The binder covers a target surface made of a helix with exposed hydrophobic side chains, the polar loop leading into it, and an aromatic stretch near the N-terminus. The target is the bacillithiol system redox-active protein YtxJ from Flavobacteriales. All structures and binding changes here are computed, not measured.

Target sequence: MGWFNKSSFNWTNIVSFNNLEDFMKLSYDHKLLLFKHSTRCSISSMAKNRIEVVNQSKIENCFLLDLISYREISDKIESIFQVKHESPQVLIIKDGKCIQHLSHMEINWSNIN

Starting binder, a 93-residue miniprotein: QKLTEKSKEKIMKLMIEYYKENGKYKAYRAALKMFNSGEYQKKYLNDPENFFFLFMYLLLAYDDDDDYDDEEFNKKFDKYLKVIEKIFDKVLQ

Modelled complex:
Amino acid sequence: MGWFNKSSFNWTNIVSFNNLEDFMKLSYDHKLLLFKHSTRCSISSMAKNRIEVVNQSKIENCFLLDLISYREISDKIESIFQVKHESPQVLIIKDGKCIQHLSHMEINWSNIN
Amino acid sequence: QKLTEKSKEKIMKLMIEYYKENGKYKAYRAALKMFNSGEYQKKYLNDPENFFFLFMYLLLAYDDDDDYDDEEFNKKFDKYLKVIEKIFDKVLQ
Repeated sequence: MGWFNKSSFNWTNIVSFNNLEDFMKLSYDHKLLLFKHSTRCSISSMAKNRIEVVNQSKIENCFLLDLISYREISDKIESIFQVKHESPQVLIIKDGKCIQHLSHMEINWSNIN
Repeated sequence: QKLTEKSKEKIMKLMIEYYKENGKYKAYRAALKMFNSGEYQKKYLNDPENFFFLFMYLLLAYDDDDDYDDEEFNKKFDKYLKVIEKIFDKVLQ
């Protein structure tokens, strides 16, 4: 019954436009997960914790954007990927394109292709 | 490994009792309503992870919104994860 492992899950934070540029470049080599997180929202914290504790990680490179601190980066992400902003939101990125997005209560590993 | 209806019923009863005994009255009322209406029998809740996080949601979203603190939320999340896991283990062993 080890359903949930509190393994050493680590986020790479996006805190600058340089970080976003590096993220975009990396997407041409790997499938990436971007979690857009609101630190003032219990629904966002629930979804984030669910991603962290479910031992079914399908994507090795997981990135976190703090929506409260980095609204301008969130706006750029919406413009680049053409996915309407929601909070919380997960984007799956490959080859510079968003290939899947999940929001709110739909955010979990079983819904990620 | 879908949950059976009998297993879901047992888990609902144990979770409702846990909420009541621990003063989680908003979660208790919501869980009781889902039990009496049969809403807990919906197909997506046959997935054990979805069913598990239903109870996490009831505990954390309804009882803690007034004074939100992300670090305190994470501590409560870890605590309740262990509690609910024990209840699930009791039924699914």

## Position 53

Binder Phe53, in helix 3, rests against target Phe4 and Arg50. Does p.Phe53Asp weaken binding?

Yes, predicted binding falls sharply, and the binder cannot be placed reliably. A small, charged side chain probably cannot replace the ring's packing.

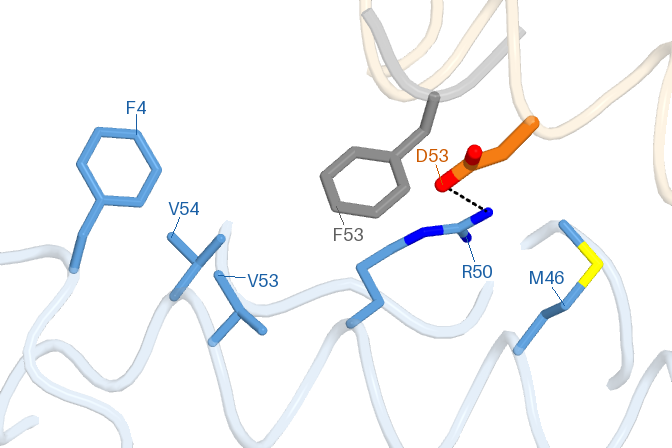
The p.Phe53Asp swap, old side chain gray and new orange, with target residues including Phe4 and Arg50 in blue. Only one of the repeated predictions is pictured each time, with dashes for its possible hydrogen bonds; only those that persist from model to model count as bonds in the text.

## Positions 48 and 68

Binder Pro48 touches target Trp3, while binder Tyr68 lies along target Thr39 to Ser42 and hydrogen-bonds to Ser45. Is p.Pro48Lys/p.Tyr68Arg enhancing, neutral or detrimental?

Strongly detrimental in the prediction, with no dependable binding arrangement. Either flexible, charged replacement could be responsible.

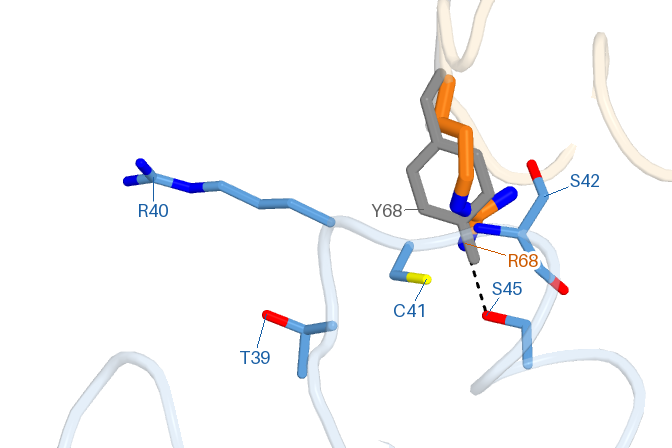
The p.Tyr68Arg swap beside target Thr39 to Ser42 and Ser45.

## Positions 49 and 68

Binder Glu49 touches target Val54 and forms a salt bridge with Arg50; binder Tyr68 bonds to target Ser45. Does p.Glu49Pro/p.Tyr68Phe bind less well than the starting design?

Yes, it is predicted to bind far less well. Proline only grazes target Val54, and phenylalanine keeps the packing without the hydrogen bond. Either polar loss may matter.

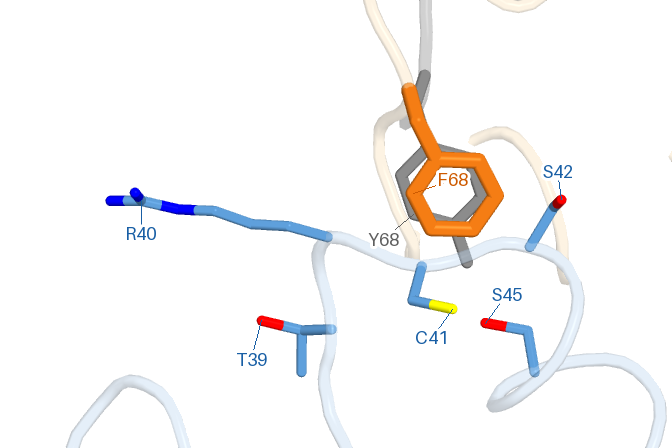
The p.Tyr68Phe swap beside target Thr39 to Ser42 and Ser45.

## Positions 50 and 70

Binder Asn50 and Asp70 hydrogen-bond to target Arg50 and Ser45, respectively. Does p.Asn50Leu/p.Asp70Val weaken binding?

Yes, the predicted loss is large, and no credible complex emerges. Neither hydrophobic side chain can make those bonds, a plausible cause.

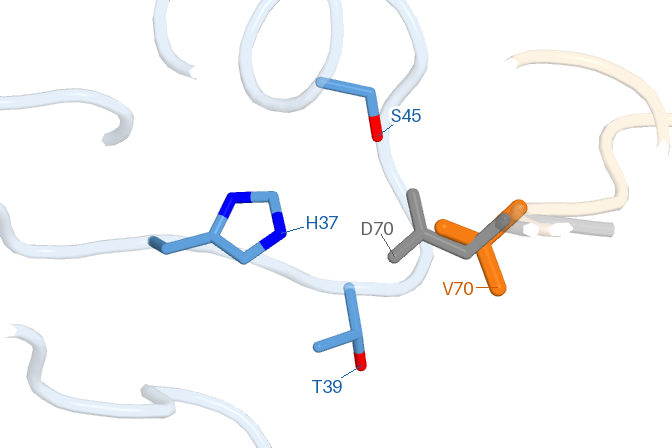
The p.Asp70Val swap near target His37, Thr39 and Ser45.

## Positions 52 and 77

Binder Phe52 meets target Trp3 and Phe4; binder Phe77 meets target Met46, Asn49 and Val53. Does p.Phe52Tyr/p.Phe77Tyr help, harm or leave affinity unchanged?

It greatly harms predicted affinity, leaving the binder's placement uncertain. One or both added hydroxyls may be costly to bury.

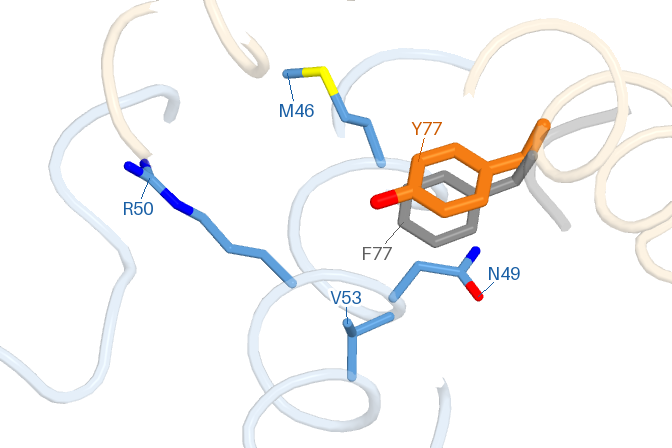
The p.Phe77Tyr swap among target Met46, Asn49, Arg50 and Val53.

## Position 70

Binder Asp70, in helix 4, hydrogen-bonds to target Ser45. Does the p.Asp70Glu variant bind less well than the starting design?

No, it is predicted to bind better. Glutamate keeps that bond, adds one to target His37 and leans on Thr39, probably thanks to its longer reach. The swap is carried forward.

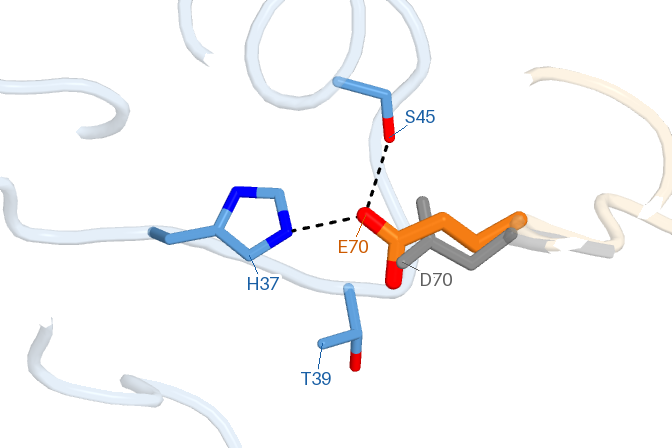
The p.Asp70Glu swap near target His37, Thr39 and Ser45.

## Position 68

From a binder loop, Tyr68 covers target Thr39 to Ser42 and bonds to Ser45. Does p.Tyr68Phe alone weaken binding?

Yes, modelled binding is much weaker. The ring keeps its packing but loses the bond to target Ser45, suggesting that the hydroxyl is an important anchor.

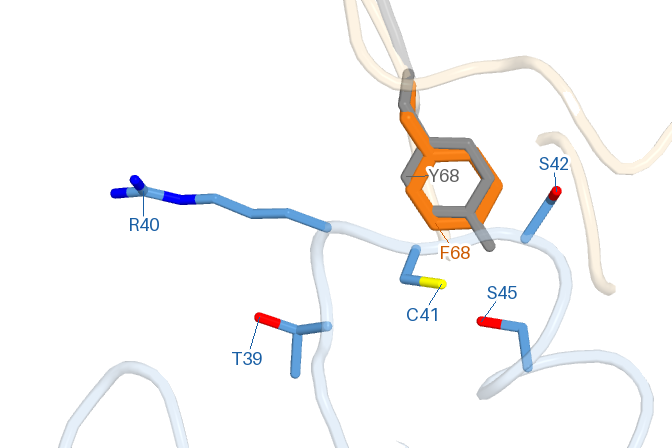
The p.Tyr68Phe swap with target Thr39 to Ser42 and Ser45.

## The ring at 53

Binder Phe53 contacts target Phe4 and Arg50. Is p.Phe53Tyr enhancing, neutral or detrimental?

Strongly detrimental to computed affinity. Tyrosine keeps target Arg50 but trades Phe4 for Met46 and Met105, and other contacts shift. Given the aspartate result too, this site seems to prefer a nonpolar side chain.

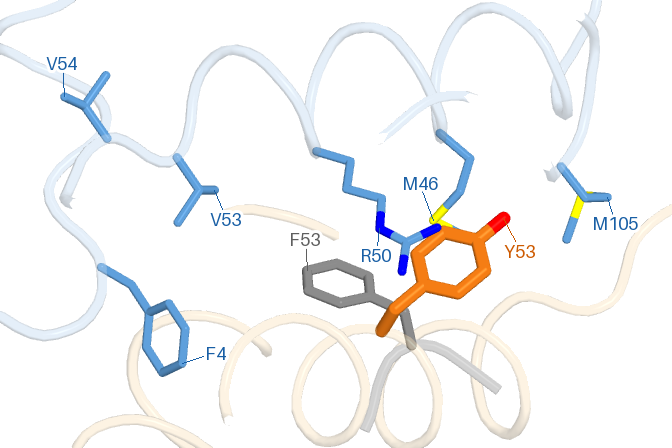
The p.Phe53Tyr swap among target Phe4, Met46, Arg50 and Met105.

## Positions 24 and 56

Binder Lys24, in a loop, has no lasting target contact; binder Met56, in helix 3, touches target Met46. Does p.Lys24Leu/p.Met56Leu bind less well than the best design so far?

No, predicted binding improves, and both swaps are carried forward. The contacts are unchanged and do not explain the gain. Leucine at 56 may offer a less flexible surface, but neither swap is tested alone.

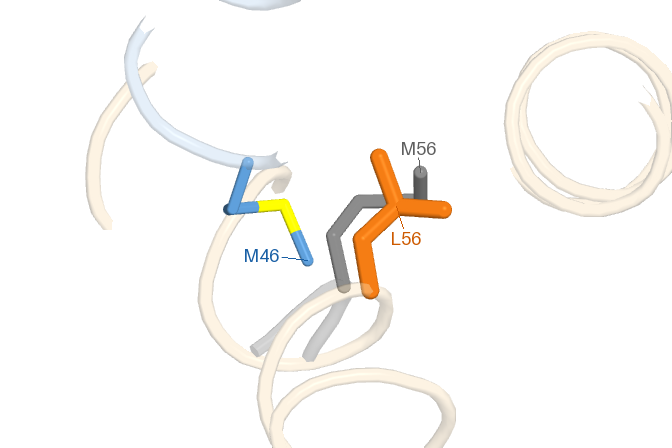
The p.Met56Leu swap beside target Met46.

## Position 50

Binder Asn50, in helix 3, hydrogen-bonds to target Arg50. Does p.Asn50Asp weaken binding?

Yes, the predicted drop is large. Aspartate forms a salt bridge with that arginine, but among other shifts, binder Phe53 leaves target Phe4 and Val54, and binder Phe77 leaves target Met46. The disturbed packing may outweigh the new charge pair.

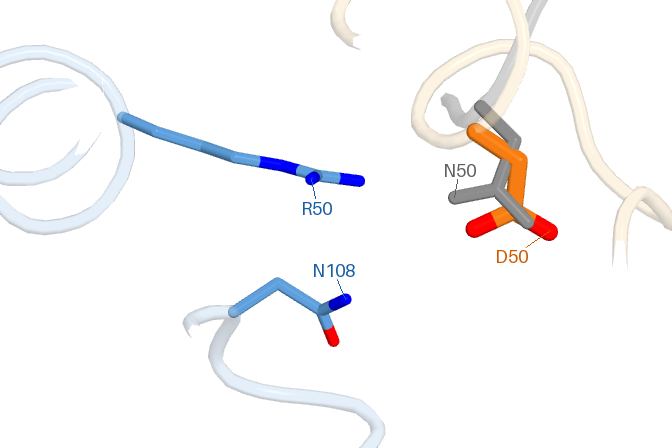
The p.Asn50Asp swap near target Arg50 and Asn108.

## Positions 50 and 68

Binder Asn50 and Tyr68 bond to target Arg50 and Ser45, respectively. Is p.Asn50Asp/p.Tyr68Phe favorable, neutral or unfavorable?

Highly unfavorable for predicted binding, like each swap alone. Aspartate now scarcely reaches target Arg50, and phenylalanine lacks the Ser45 bond, so neither appears to compensate for the other.

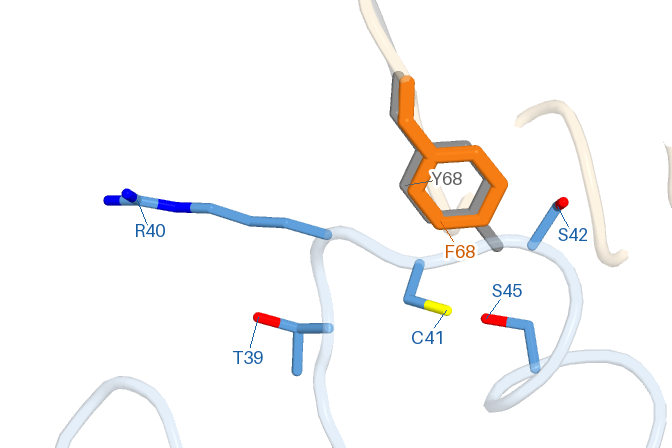
The p.Tyr68Phe swap alongside target Thr39 to Ser42 and Ser45.

## The glutamate at 70

Binder Glu70 bonds to target His37 and Ser45 and touches Thr39. Does p.Glu70Ala bind less well than the best design so far?

Yes, it is expected to bind less well. Alanine merely brushes target Thr39. A new contact between binder Asp64 and target Cys41 apparently cannot repay the lost hydrogen bonds.

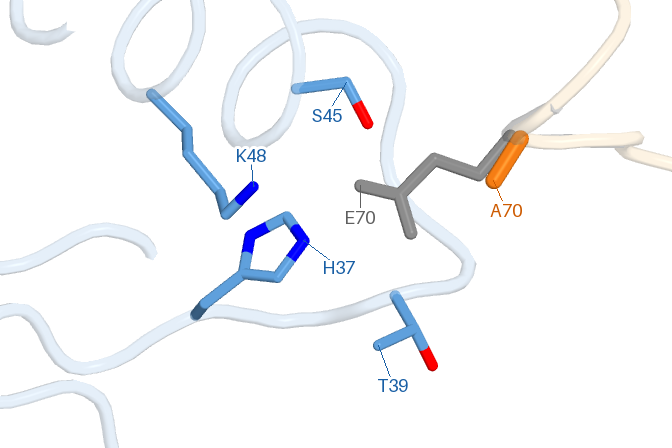
The p.Glu70Ala swap near target His37, Thr39, Ser45 and Lys48.

## Position 60

Binder Leu60, in helix 3, sits against target Met46. Does p.Leu60Ile weaken binding?

Yes, computed binding weakens. Isoleucine adds contacts with target Ser42 and Ile43, while binder Asp89 loses target Met1. Branching close to the backbone may suit this helix less well, despite the wider local contact.

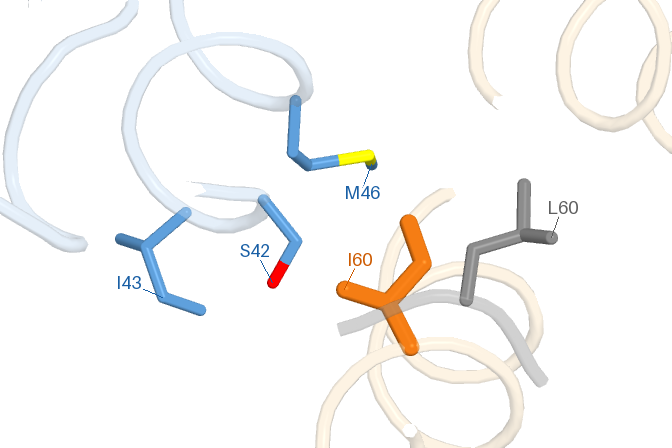
The p.Leu60Ile swap beside target Ser42, Ile43 and Met46.

## Position 88

Binder Phe88, in helix 4, lies against target Trp3. Is p.Phe88Leu enhancing, neutral or detrimental?

Strongly detrimental, as modelled. Leucine holds no consistent target contact, and binder Glu49 loses its packing against target Arg50. Reaching the tryptophan probably takes the larger ring.

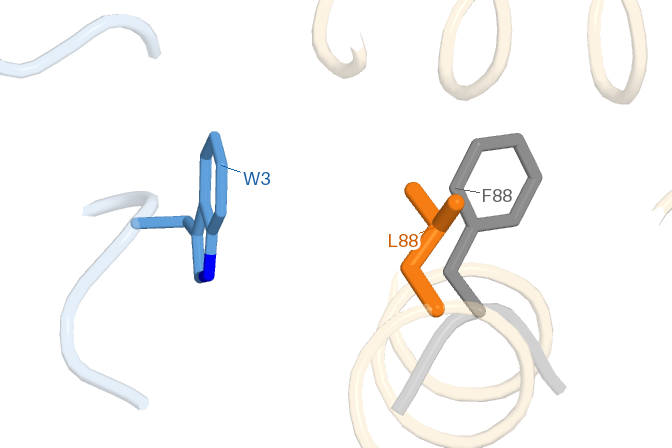
The p.Phe88Leu swap with target Trp3.

## Position 61

Binder Ala61, in a loop, lightly touches target Ser42, Ile43 and Met46. Does p.Ala61Gly bind less well than the best design so far?

No, it is predicted to bind about as well. Glycine's backbone hydrogen-bonds to target Ser42, perhaps offsetting the lost methyl group. The swap is not kept.

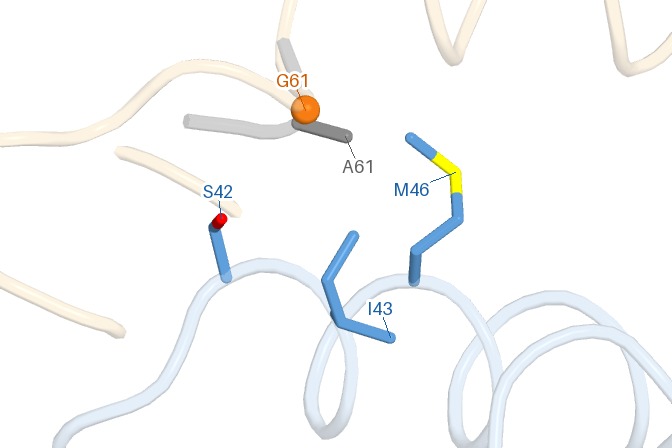
The p.Ala61Gly swap near target Ser42, Ile43 and Met46.

## Positions 60 and 85

Binder Leu60 touches target Met46, and binder Glu85, in helix 4, touches target Phe4. Does p.Leu60Phe/p.Glu85Gln weaken binding?

Yes, predicted binding falls steeply. Phenylalanine still meets target Met46, while glutamine bonds to the backbone of target Met1, which loses its contact with binder Asp89. Crowding at 60 or a shifted target N-terminus could be responsible.

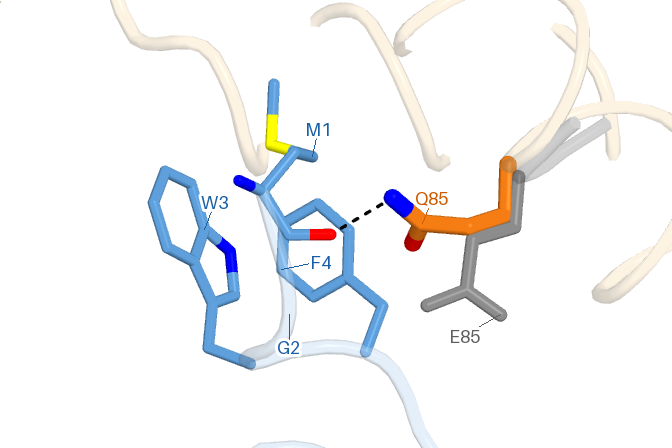
The p.Glu85Gln swap beside target Met1 to Phe4.

## Positions 57 and 62

Binder Tyr57 rests on target Ile43 and Met105; the backbone of binder Tyr62 bonds to target Ser42. Does p.Tyr57Asp/p.Tyr62Leu help, harm or leave affinity unchanged?

It badly harms computed affinity. Aspartate makes only glancing contacts and leucine none that persist, while target Arg50 loses its bonds to binder Glu49 and Asn50. Charge beside a hydrophobic patch is a plausible cause, though either swap may contribute.

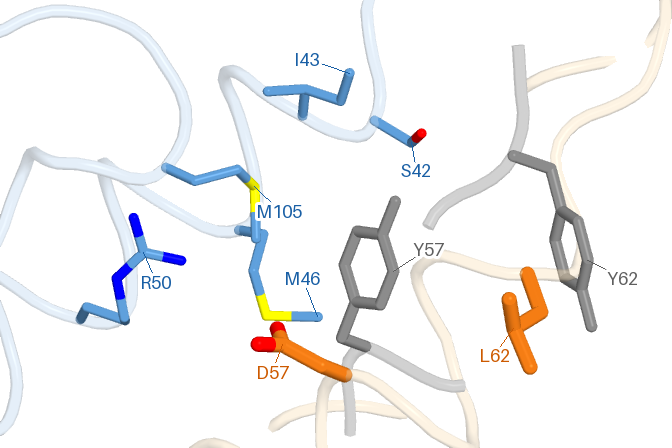
The p.Tyr57Asp/p.Tyr62Leu swaps near target Ser42, Ile43, Met46, Arg50 and Met105.

## Position 81

Binder Leu81, in helix 4, presses against target Phe4. Does p.Leu81His bind less well than the best design so far?

Yes, far less well in the prediction. Histidine hardly contacts that ring and is probably too polar for the site.

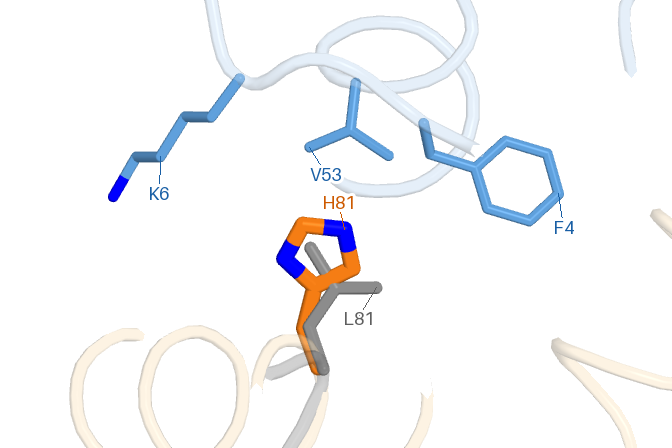
The p.Leu81His swap near target Phe4, Lys6 and Val53.

## What the predictions favor

The best design overall carries p.Lys24Leu/p.Met56Leu/p.Asp70Glu. It is predicted to bind far better than the start, with a confidently modelled interface.

Final sequence: QKLTEKSKEKIMKLMIEYYKENGLYKAYRAALKMFNSGEYQKKYLNDPENFFFLFLYLLLAYDDDDDYDEEEFNKKFDKYLKVIEKIFDKVLQ

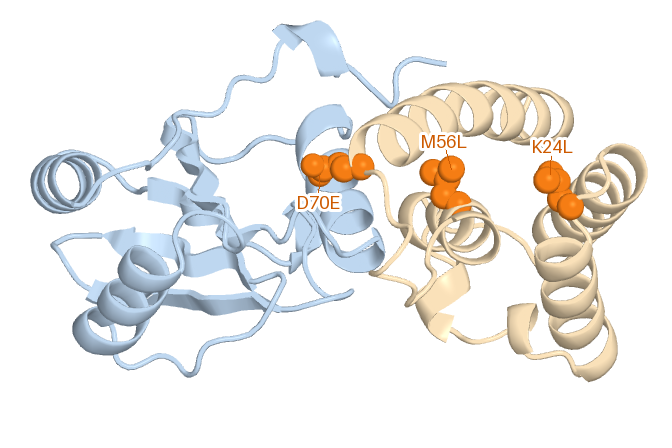
The final complex, target pale blue and binder pale orange, with side chains that differ from the start as orange spheres.

The predictions favor a hydrophobic face on binder helices 3 and 4. Phe53, Leu81 and Phe88 hold the target's Trp3 and Phe4, and each suffers when swapped alone. Binder leucines at 56 and 60 cover target Met46. The rings of binder Phe52, Tyr57 and Phe77 extend this face, although their evidence comes from paired swaps.

Around that face, the predictions favor well-placed polar groups: the binder's Tyr68 hydroxyl for target Ser45, a glutamate at 70 long enough to reach target His37, and neutral Asn50 beside Glu49 for target Arg50. They disfavor adding charge or hydroxyls to the hydrophobic face, shrinking its rings, putting isoleucine at 60, or removing the polar anchors. An extra contact or salt bridge does not by itself mean better predicted binding.